# Side-chain chemistry at a nanobody interface

The target is the RQC P-site tRNA stabilizing factor from Eubacteriales, and the binder is a 117-residue nanobody.

Target sequence: MRLDKYLKISRLIKRRTVANDACDAGRVSVNGKPAKAHTAVSVGDVIRIAFGNNTVKVRVTEVKETMKKDEAREMYEVLTDEVEDHEEKTD

Starting nanobody: EVQLVESGGGLVQPGGSLTLSCAASGFSVYEAINAWYRQAPGKKRELVAFIIGDTAINYMDSVKGRFTISRDNAKNSVYLQMNSLRAEDTAVYYCAAFDWVSLKWSWGQGTLVTVSS

In silico complex, binder last:
């Protein structure tokens, strides 16, 4: 499944055009590599999303073409590392 | 125009609870990343919690199990439920939203929470 579609269906980035823009801005990585909107996403992949100086990581657990709102949480597992603020490392 | 207005701060005893509210206008809270930050006197502003999508939530370690971030799309509002409050939670709490189009944070003016006997 395309990364931009996955982000929309999983509701991580609810609009596909916004997901595309986030990828173009270098805000999304798959398995440690910067990703494009057309990057293929599979179960087991780790998606990293950067927003400001913060990040979140999710592991893909399900890839479906359609999901109800209540089912979106079934598509990923949030990887709970300690909250990192990369800006704060430079104090 | 984007606006974030916090409310619900005040004086509370240790062990007490407060609910902070953040009313948003000019954008939909569901289309943003929503966060709460806090700043204690003489300290750097720190991230307390954020929510992405419907279920991607994270908390700083010191508030895990005590604080809950949530959103209400019908009221276009973000909340922080604070339980088991401690003196070290005393700070100005800021509501923040990250806009994917501008790649910028928008900030409220803050609401003061004081935890004291």
């Amino acid at each position: 499944m395309r990364l931009d579609k996955y982000l929309k269906i999983s509701r991580l980035i609810k609009r596909r055009t916004v997901a595309n823009d986030a990828c173009d801005a270098g805000r999304v990585s798959v398995n440690g590599k910067p990703a494009k909107a057309h990057t293929a996403v599979s179960v087991g992949d780790v998606i990293r999303i950067a927003f400001g100086n913060n990040t979140v990581k999710v592991r893909v657990t399900e890839v479906k073409e359609t999901m109800k709102k209540d089912e979106a949480r079934e598509m990923y597992e949030v990887l709970t590392d300690e909250v990192e603020d990369h800006e704060e490392k430079t104090d | 125009e984007v606006q974030l207005v916090e409310s619900g701060g005040g004086l509370v005893q240790p062990g007490g609870s407060l609910t902070l509210s953040c009313a948003a206008s000019g954008f939909s809270v569901y289309e943003a990343i929503n966060a709460w930050y806090r700043q204690a006197p003489g300290k750097k502003r720190e991230l307390v919690a954020f929510i992405i999508g419907d279920t991607a939530i994270n908390y700083m370690d010191s508030v895990k199990g005590r604080f809950t971030i949530s959103r209400d799309n019908a009221k276009n509002s973000v909340y922080l439920q604070m339980n088991s409050l401690r003196a070290e939670d005393t700070a100005v709490y800021y509501c923040a939203a990250f806009d994917w189009v501008s790649l910028k944070w928008s900030w409220g003016q803050g609401t003061l929470v004081t935890v004291s006997s």

All structures and binding effects described here come from computation, and none has been measured in a laboratory. Residues are numbered sequentially along each chain, without an antibody numbering scheme.

## The site

The target offers a hydrophobic surface that includes Leu12, Ile13, Val18, Ile49, Phe51 and Val56. Around it lie the target's positively charged Arg11, Lys14, Arg15, Arg27, Lys69 and Arg73. The nanobody meets this site with its three binding loops, CDR1, CDR2 and CDR3, and part of its framework. Below, residues belong to the nanobody unless marked as the target's.

## Design 1: I33L and D54Q

In CDR1, Ile33 rests on target Phe51. In CDR2, Asp54 forms salt bridges with target Arg11 and Lys14 and touches target Lys69.

Predicted affinity decreases relative to the start. The variant cannot be placed reliably, so its contacts are unknown. Either the altered branching or the lost charge could be responsible.

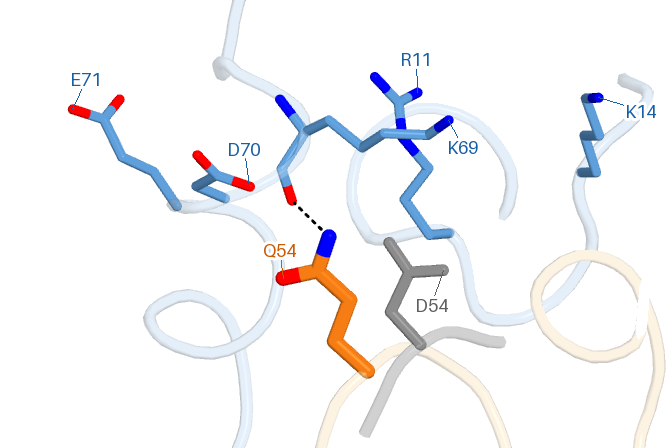
D54Q is shown near target Arg11, Lys14 and Lys69, with the old side chain gray, the new one orange and target residues blue. Dashes in these pictures mark polar contacts in a single prediction; some don't hold up in repeat predictions, and the text doesn't count them.

## Design 2: I52M and G53E

Both positions lie in CDR2. Ile52 contacts target Leu12, Phe51 and Val56, while Gly53 grazes target Arg11, Leu12 and Lys14.

The pair is predicted to diminish binding. No dependable structure emerges. Methionine may fit poorly, or glutamate may crowd the space beside the target loop.

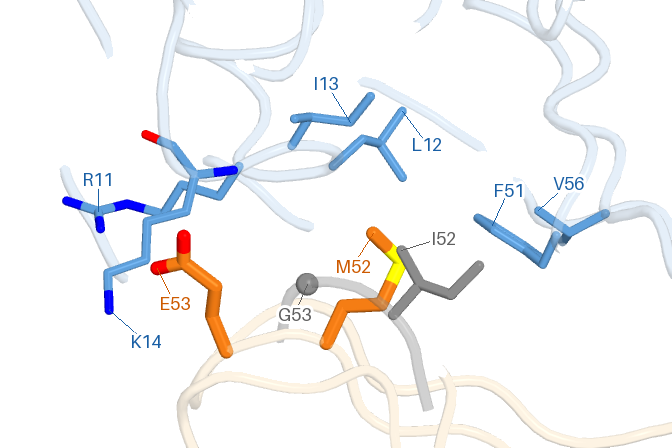
I52M and G53E appear with target Arg11, Leu12, Lys14, Phe51 and Val56.

## Design 3: D54S and F98K

Asp54 pairs with target Arg11 and Lys14, and Phe98 in CDR3 lies against target Phe51 and Gly52.

The result is a large predicted loss. The binding geometry is uncertain, but removing an acid and trading a ring for lysine plausibly suits neither the basic rim nor the hydrophobic centre.

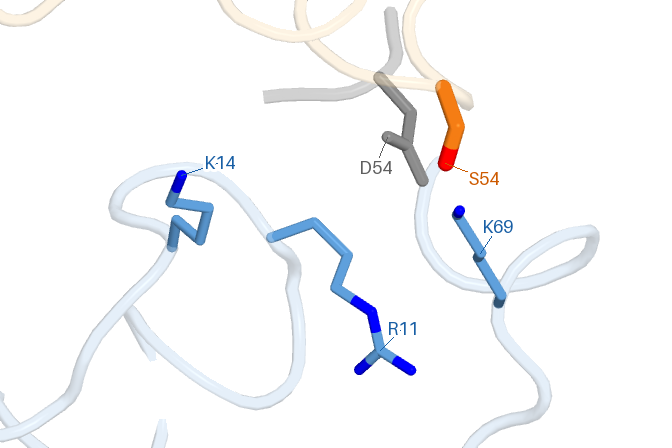
D54S is drawn beside target Arg11, Lys14 and Lys69.

## Design 4: T55F and W100F

Thr55 in CDR2 touches target Arg73 and hydrogen-bonds to target Tyr76. Trp100 in CDR3 covers target Ile13, Val18, Ala22 and Ile49.

Predicted affinity is about the same, and the start remains the best design so far. Phe100 keeps tryptophan's partners, while Phe55 loses the hydrogen bond and leans on target Ala72 and Arg73. The smaller ring at 100 may be enough for this patch.

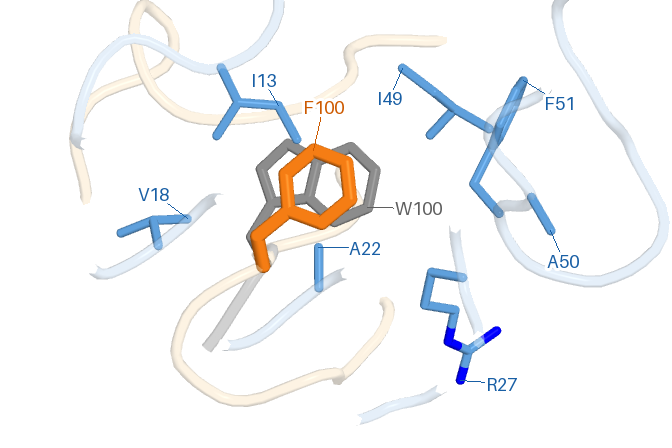
W100F is shown among target Ile13, Val18, Ala22 and Ile49.

## Design 5: F50D

Phe50 in CDR2 sits against target Phe51 and Val56.

This mutation is predicted to diminish binding. The variant's placement is unreliable, but the likely cost is putting a charge, which prefers water, where a ring covered nonpolar surface.

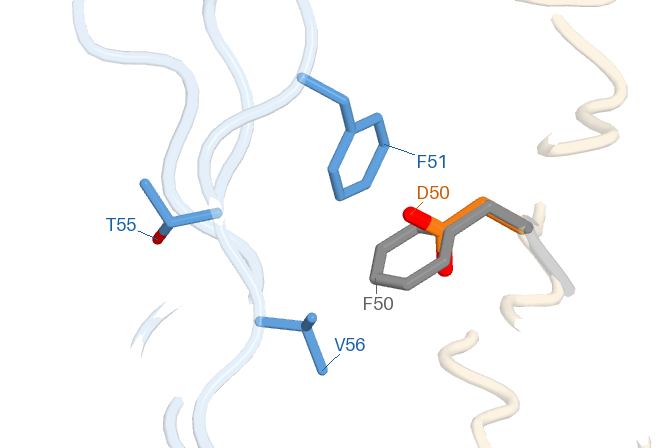
F50D, laid onto the earlier design's pose, appears with target Phe51, Thr55 and Val56.

## Design 6: Y30D and T55H

Tyr30 in CDR1 lies along target Lys14. Thr55 contacts target Arg73 and hydrogen-bonds to target Tyr76.

Predicted affinity increases, making this the best design so far, and both mutations carry forward. Asp30 forms a salt bridge with target Lys14. His55 hydrogen-bonds to the backbone of target Lys69 and touches target Ala72 and Arg73, while Asp54 gains a salt bridge to target Lys69. Better polar matching probably helps, though neither mutation can be credited alone.

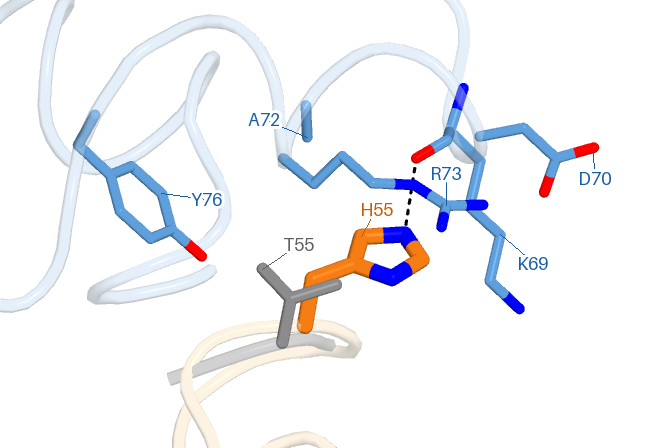
T55H is drawn with target Lys69, Ala72, Arg73 and Tyr76.

## Design 7: I52T

Ile52 nestles among target Leu12, Phe51 and Val56.

The mutation brings a predicted loss against Design 6. Thr52 hydrogen-bonds to the backbone of target Leu12 but gives up the hydrophobic contacts. That bond apparently cannot repay the lost packing.

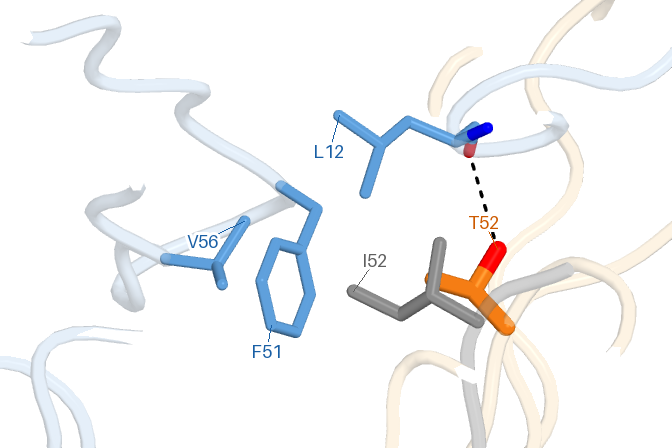
I52T is shown beside target Leu12, Phe51 and Val56.

## Design 8: F50W and L103W

Phe50 contacts target Phe51, Val56 and Val83, while Leu103 in CDR3 only brushes target Arg27.

Predicted binding holds steady, and neither mutation is kept. Trp50 retains only target Val56, whereas Trp103 reaches target Arg27, Ala50 and Phe51. Contact gained at one position may offset contact lost at the other.

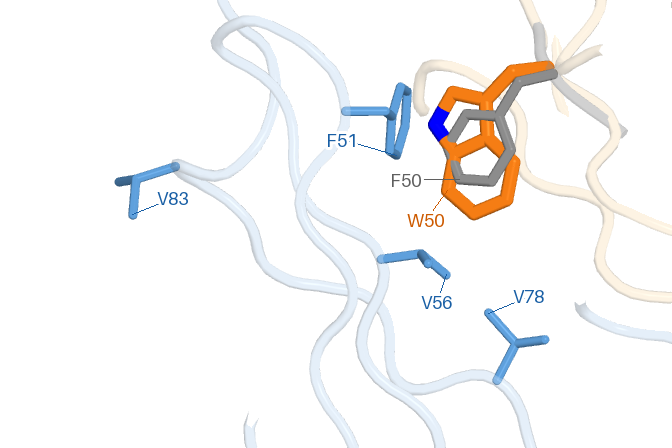
F50W appears with target Phe51, Val56, Val78 and Val83.

## Design 9: E31N and L103D

In Design 6, Glu31 of CDR1 makes only slight contact with target Lys14 and Arg15, as does Leu103 with target Arg27.

There is little change in predicted affinity, so Design 6 stands. Asn31 rests on target Arg15, and Asp103 forms a salt bridge with target Arg27, while Asp54 loses its bridge to target Lys69. These exchanges may roughly cancel.

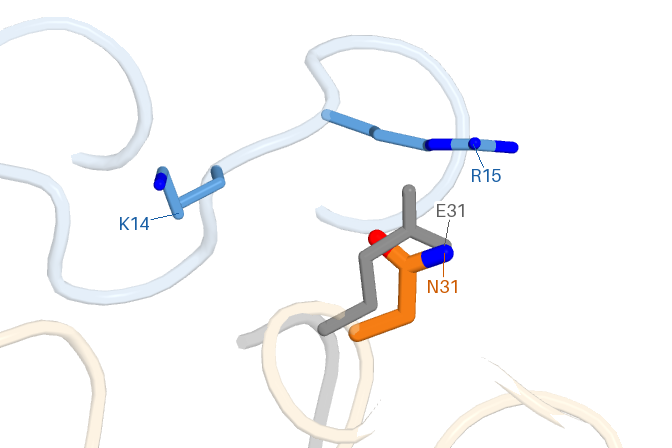
E31N is drawn near target Lys14 and Arg15.

## Design 10: W105M

Trp105 in CDR3 presses against target Phe51.

Predicted affinity increases sharply, and Met105 joins the best design so far. Methionine itself only skims target Phe51 and Gly52. Elsewhere, framework Tyr37 and Leu47 settle against target Asn54, and Asp54 trades its bridge to target Lys69 for a backbone-to-backbone hydrogen bond with target Arg11. The bulky indole may have kept neighbouring surfaces apart.

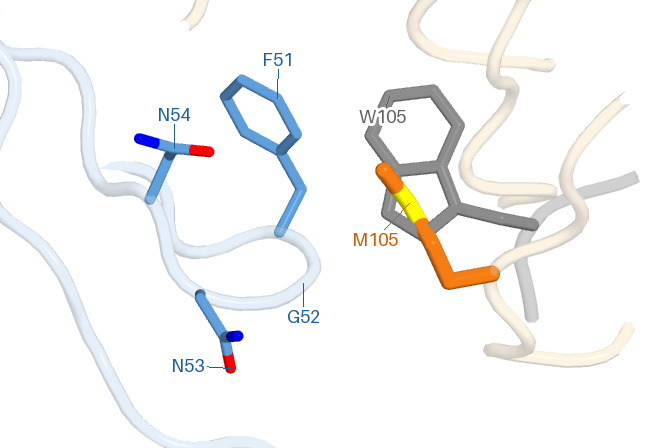
W105M is shown with target Phe51, Gly52, Asn53 and Asn54.

## Design 11: I52H and W100I

Ile52 touches target Leu12 and Val56. Trp100 spans target Ile13, Val18, Ala22, Arg27 and Ile49.

Together the mutations are predicted to diminish binding greatly. His52 keeps its neighbours and hydrogen-bonds to the backbone of target Leu12, while Ile100 loses target Val18. A polar ring at 52, the missing aromatic ring at 100, or both could explain the loss.

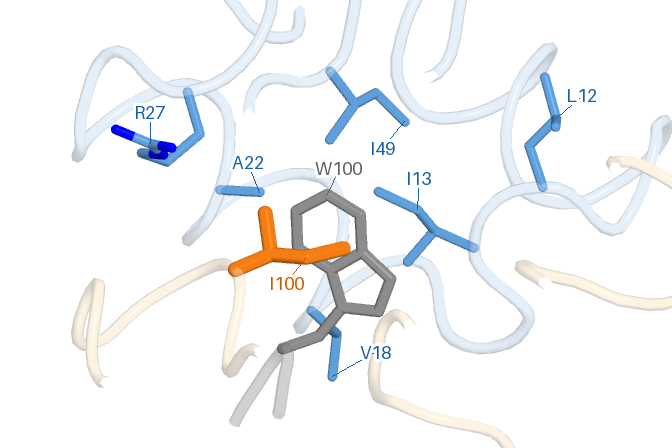
W100I appears among target Ile13, Val18, Ala22, Arg27 and Ile49.

## Design 12: F98Y and W100F

Phe98 contacts target Arg27 and Phe51, and Trp100 occupies the patch around target Ile13, Val18 and Ile49.

A predicted gain over Design 10 makes this the best design so far. Tyr98 hydrogen-bonds to target Arg27 while staying against target Phe51, and Phe100 still covers target Ile13, Val18 and Ile49. The new hydroxyl is a plausible contributor, but neither mutation is tested alone.

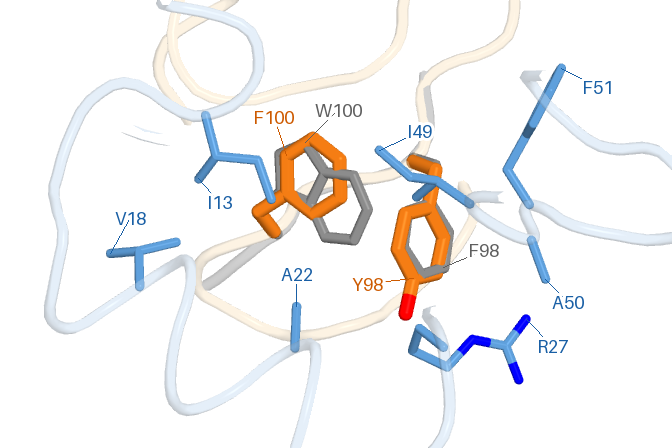
F98Y and W100F are drawn with target Ile13, Val18, Arg27, Ile49 and Phe51.

## Design 13: H55N

His55 lies against target Arg73 and hydrogen-bonds to it.

Predicted affinity is essentially unchanged, and histidine stays. Asn55 scarcely reaches target Arg73, and Ala56 loses its backbone hydrogen bond to target Tyr76. These edge contacts seem to contribute little here.

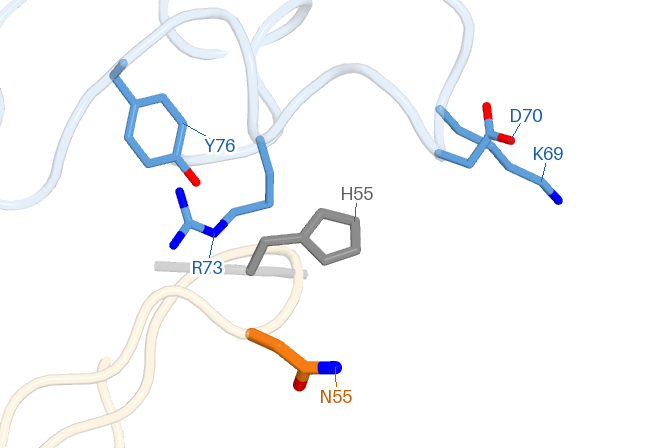
H55N is shown near target Lys69, Asp70, Arg73 and Tyr76.

## Design 14: I57W

Ile57 in CDR2 makes glancing contact with target Val78.

Predicted affinity decreases. Trp57 reaches target Val78 and Thr80, but the nanobody shifts, separating Glu31 from target Lys14 and Ile33 from target Val56. Accommodating the large ring probably costs more than its contacts return.

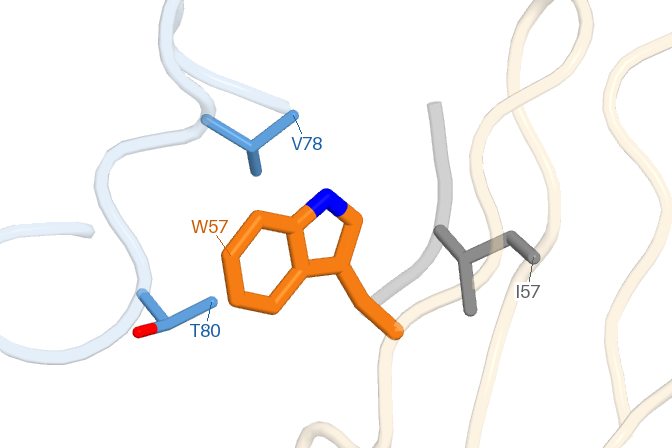
I57W appears beside target Val78 and Thr80.

## Design 15: I57F and L103Y

Ile57 grazes target Val78, and Leu103 now rests on target Ala22.

The predicted loss is large. Phe57 still hardly meets target Val78, while Tyr103 touches target Ala25 and hydrogen-bonds to the backbone of target Asp21. Framework Arg71 approaches target Lys14, which may add repulsion, but the contacts do not explain so steep a drop.

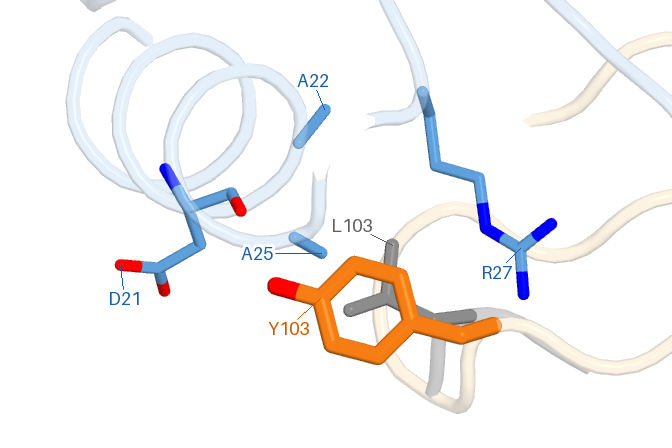
L103Y is drawn with target Asp21, Ala22, Ala25 and Arg27.

## Design 16: F50L and F100V

Phe50 covers target Phe51 and Val56, and Phe100 covers target Ile13, Val18 and Ile49.

Predicted affinity decreases sharply. The nanobody moves, leaving Leu50 against target Val78 and Val100 with only faint contacts. These smaller side chains are hydrophobic, but one or both apparently fail to fill the space left by the rings.

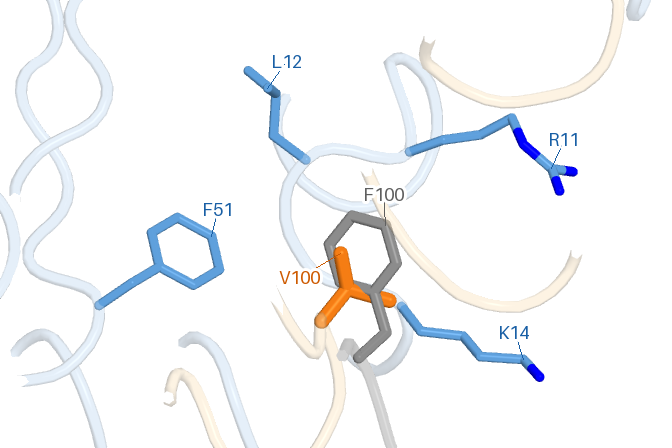
F100V is shown with target Arg11, Leu12, Lys14 and Phe51, with the old binder laid onto the new pose.

## Design 17: I52L and D54Q

Ile52 contacts target Leu12 and Val56, while Asp54 now only brushes target Arg11 and Lys69.

The pair is predicted to leave binding about the same, so Design 12 stands. Leu52 keeps the same partners, and Gln54 lies along target Lys69. Leucine seems an adequate substitute, and the charge at 54 appears dispensable in this setting.

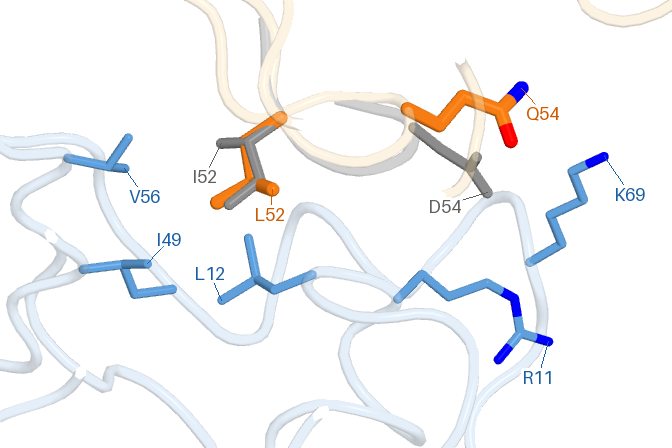
I52L and D54Q appear with target Arg11, Leu12, Val56 and Lys69.

## Design 18: G53A and Y98A

Gly53 lightly touches target Arg11 and Leu12. Tyr98 hydrogen-bonds to target Arg27 and rests on target Phe51.

A large predicted loss follows. Ala53 meets target Leu12, Ala98 hardly reaches target Phe51, and the nanobody shifts, losing contacts with target Asn54 and Val56. Removing the tyrosine is a likely cause, though the added methyl at 53 may also displace CDR2.

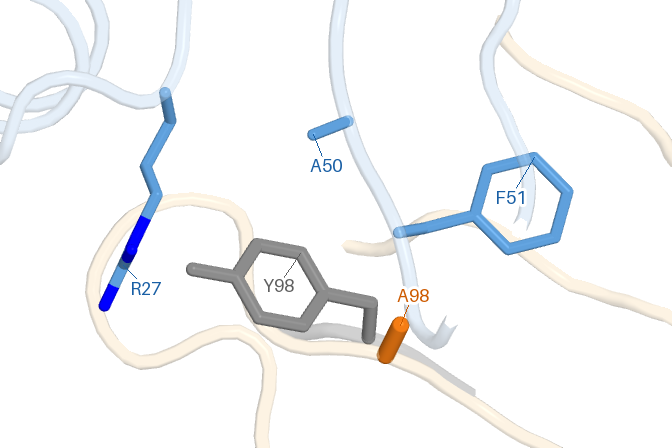
Y98A is drawn beside target Arg27, Ala50 and Phe51.

## The overall best design

Design 12 ranks highest. It carries Y30D, T55H, F98Y, W100F and W105M, for a large predicted gain over the start, and its interface is modelled with confidence.

Final nanobody: EVQLVESGGGLVQPGGSLTLSCAASGFSVDEAINAWYRQAPGKKRELVAFIIGDHAINYMDSVKGRFTISRDNAKNSVYLQMNSLRAEDTAVYYCAAYDFVSLKMSWGQGTLVTVSS

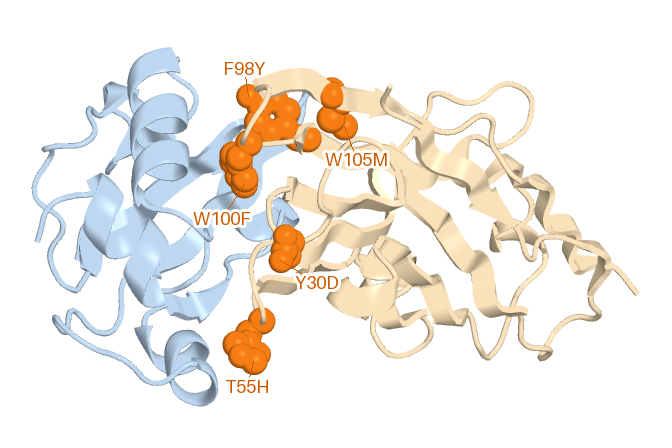
The whole final complex shows the target in pale blue and the binder in pale orange, with side chains that differ from the start as orange spheres.

## What this target wants from a binder

The predictions favor a hydrophobic core carried by positions 50, 52, 98 and 100. An aromatic ring at 50 suits target Phe51 and Val56, and another at 100 suits target Ile13, Val18 and Ile49. Isoleucine or leucine at 52 fits target Leu12 and Val56, while tyrosine at 98 serves both target Phe51 and Arg27. At 105, methionine is strongly favored over tryptophan, perhaps because it lets Tyr37 and Leu47 approach the target.

At the basic rim, the predictions favor Asp30, facing target Lys14, together with His55, although asparagine at 55 does about as well. Positions 31, 54 and 103 tolerate some substitutions in the pairs tried.

The predictions argue against aspartate at 50, threonine at 52 and tryptophan at 57. With less certainty, since the mutations come in pairs, they also argue against removing the rings at 98 and 100 or replacing Gly53.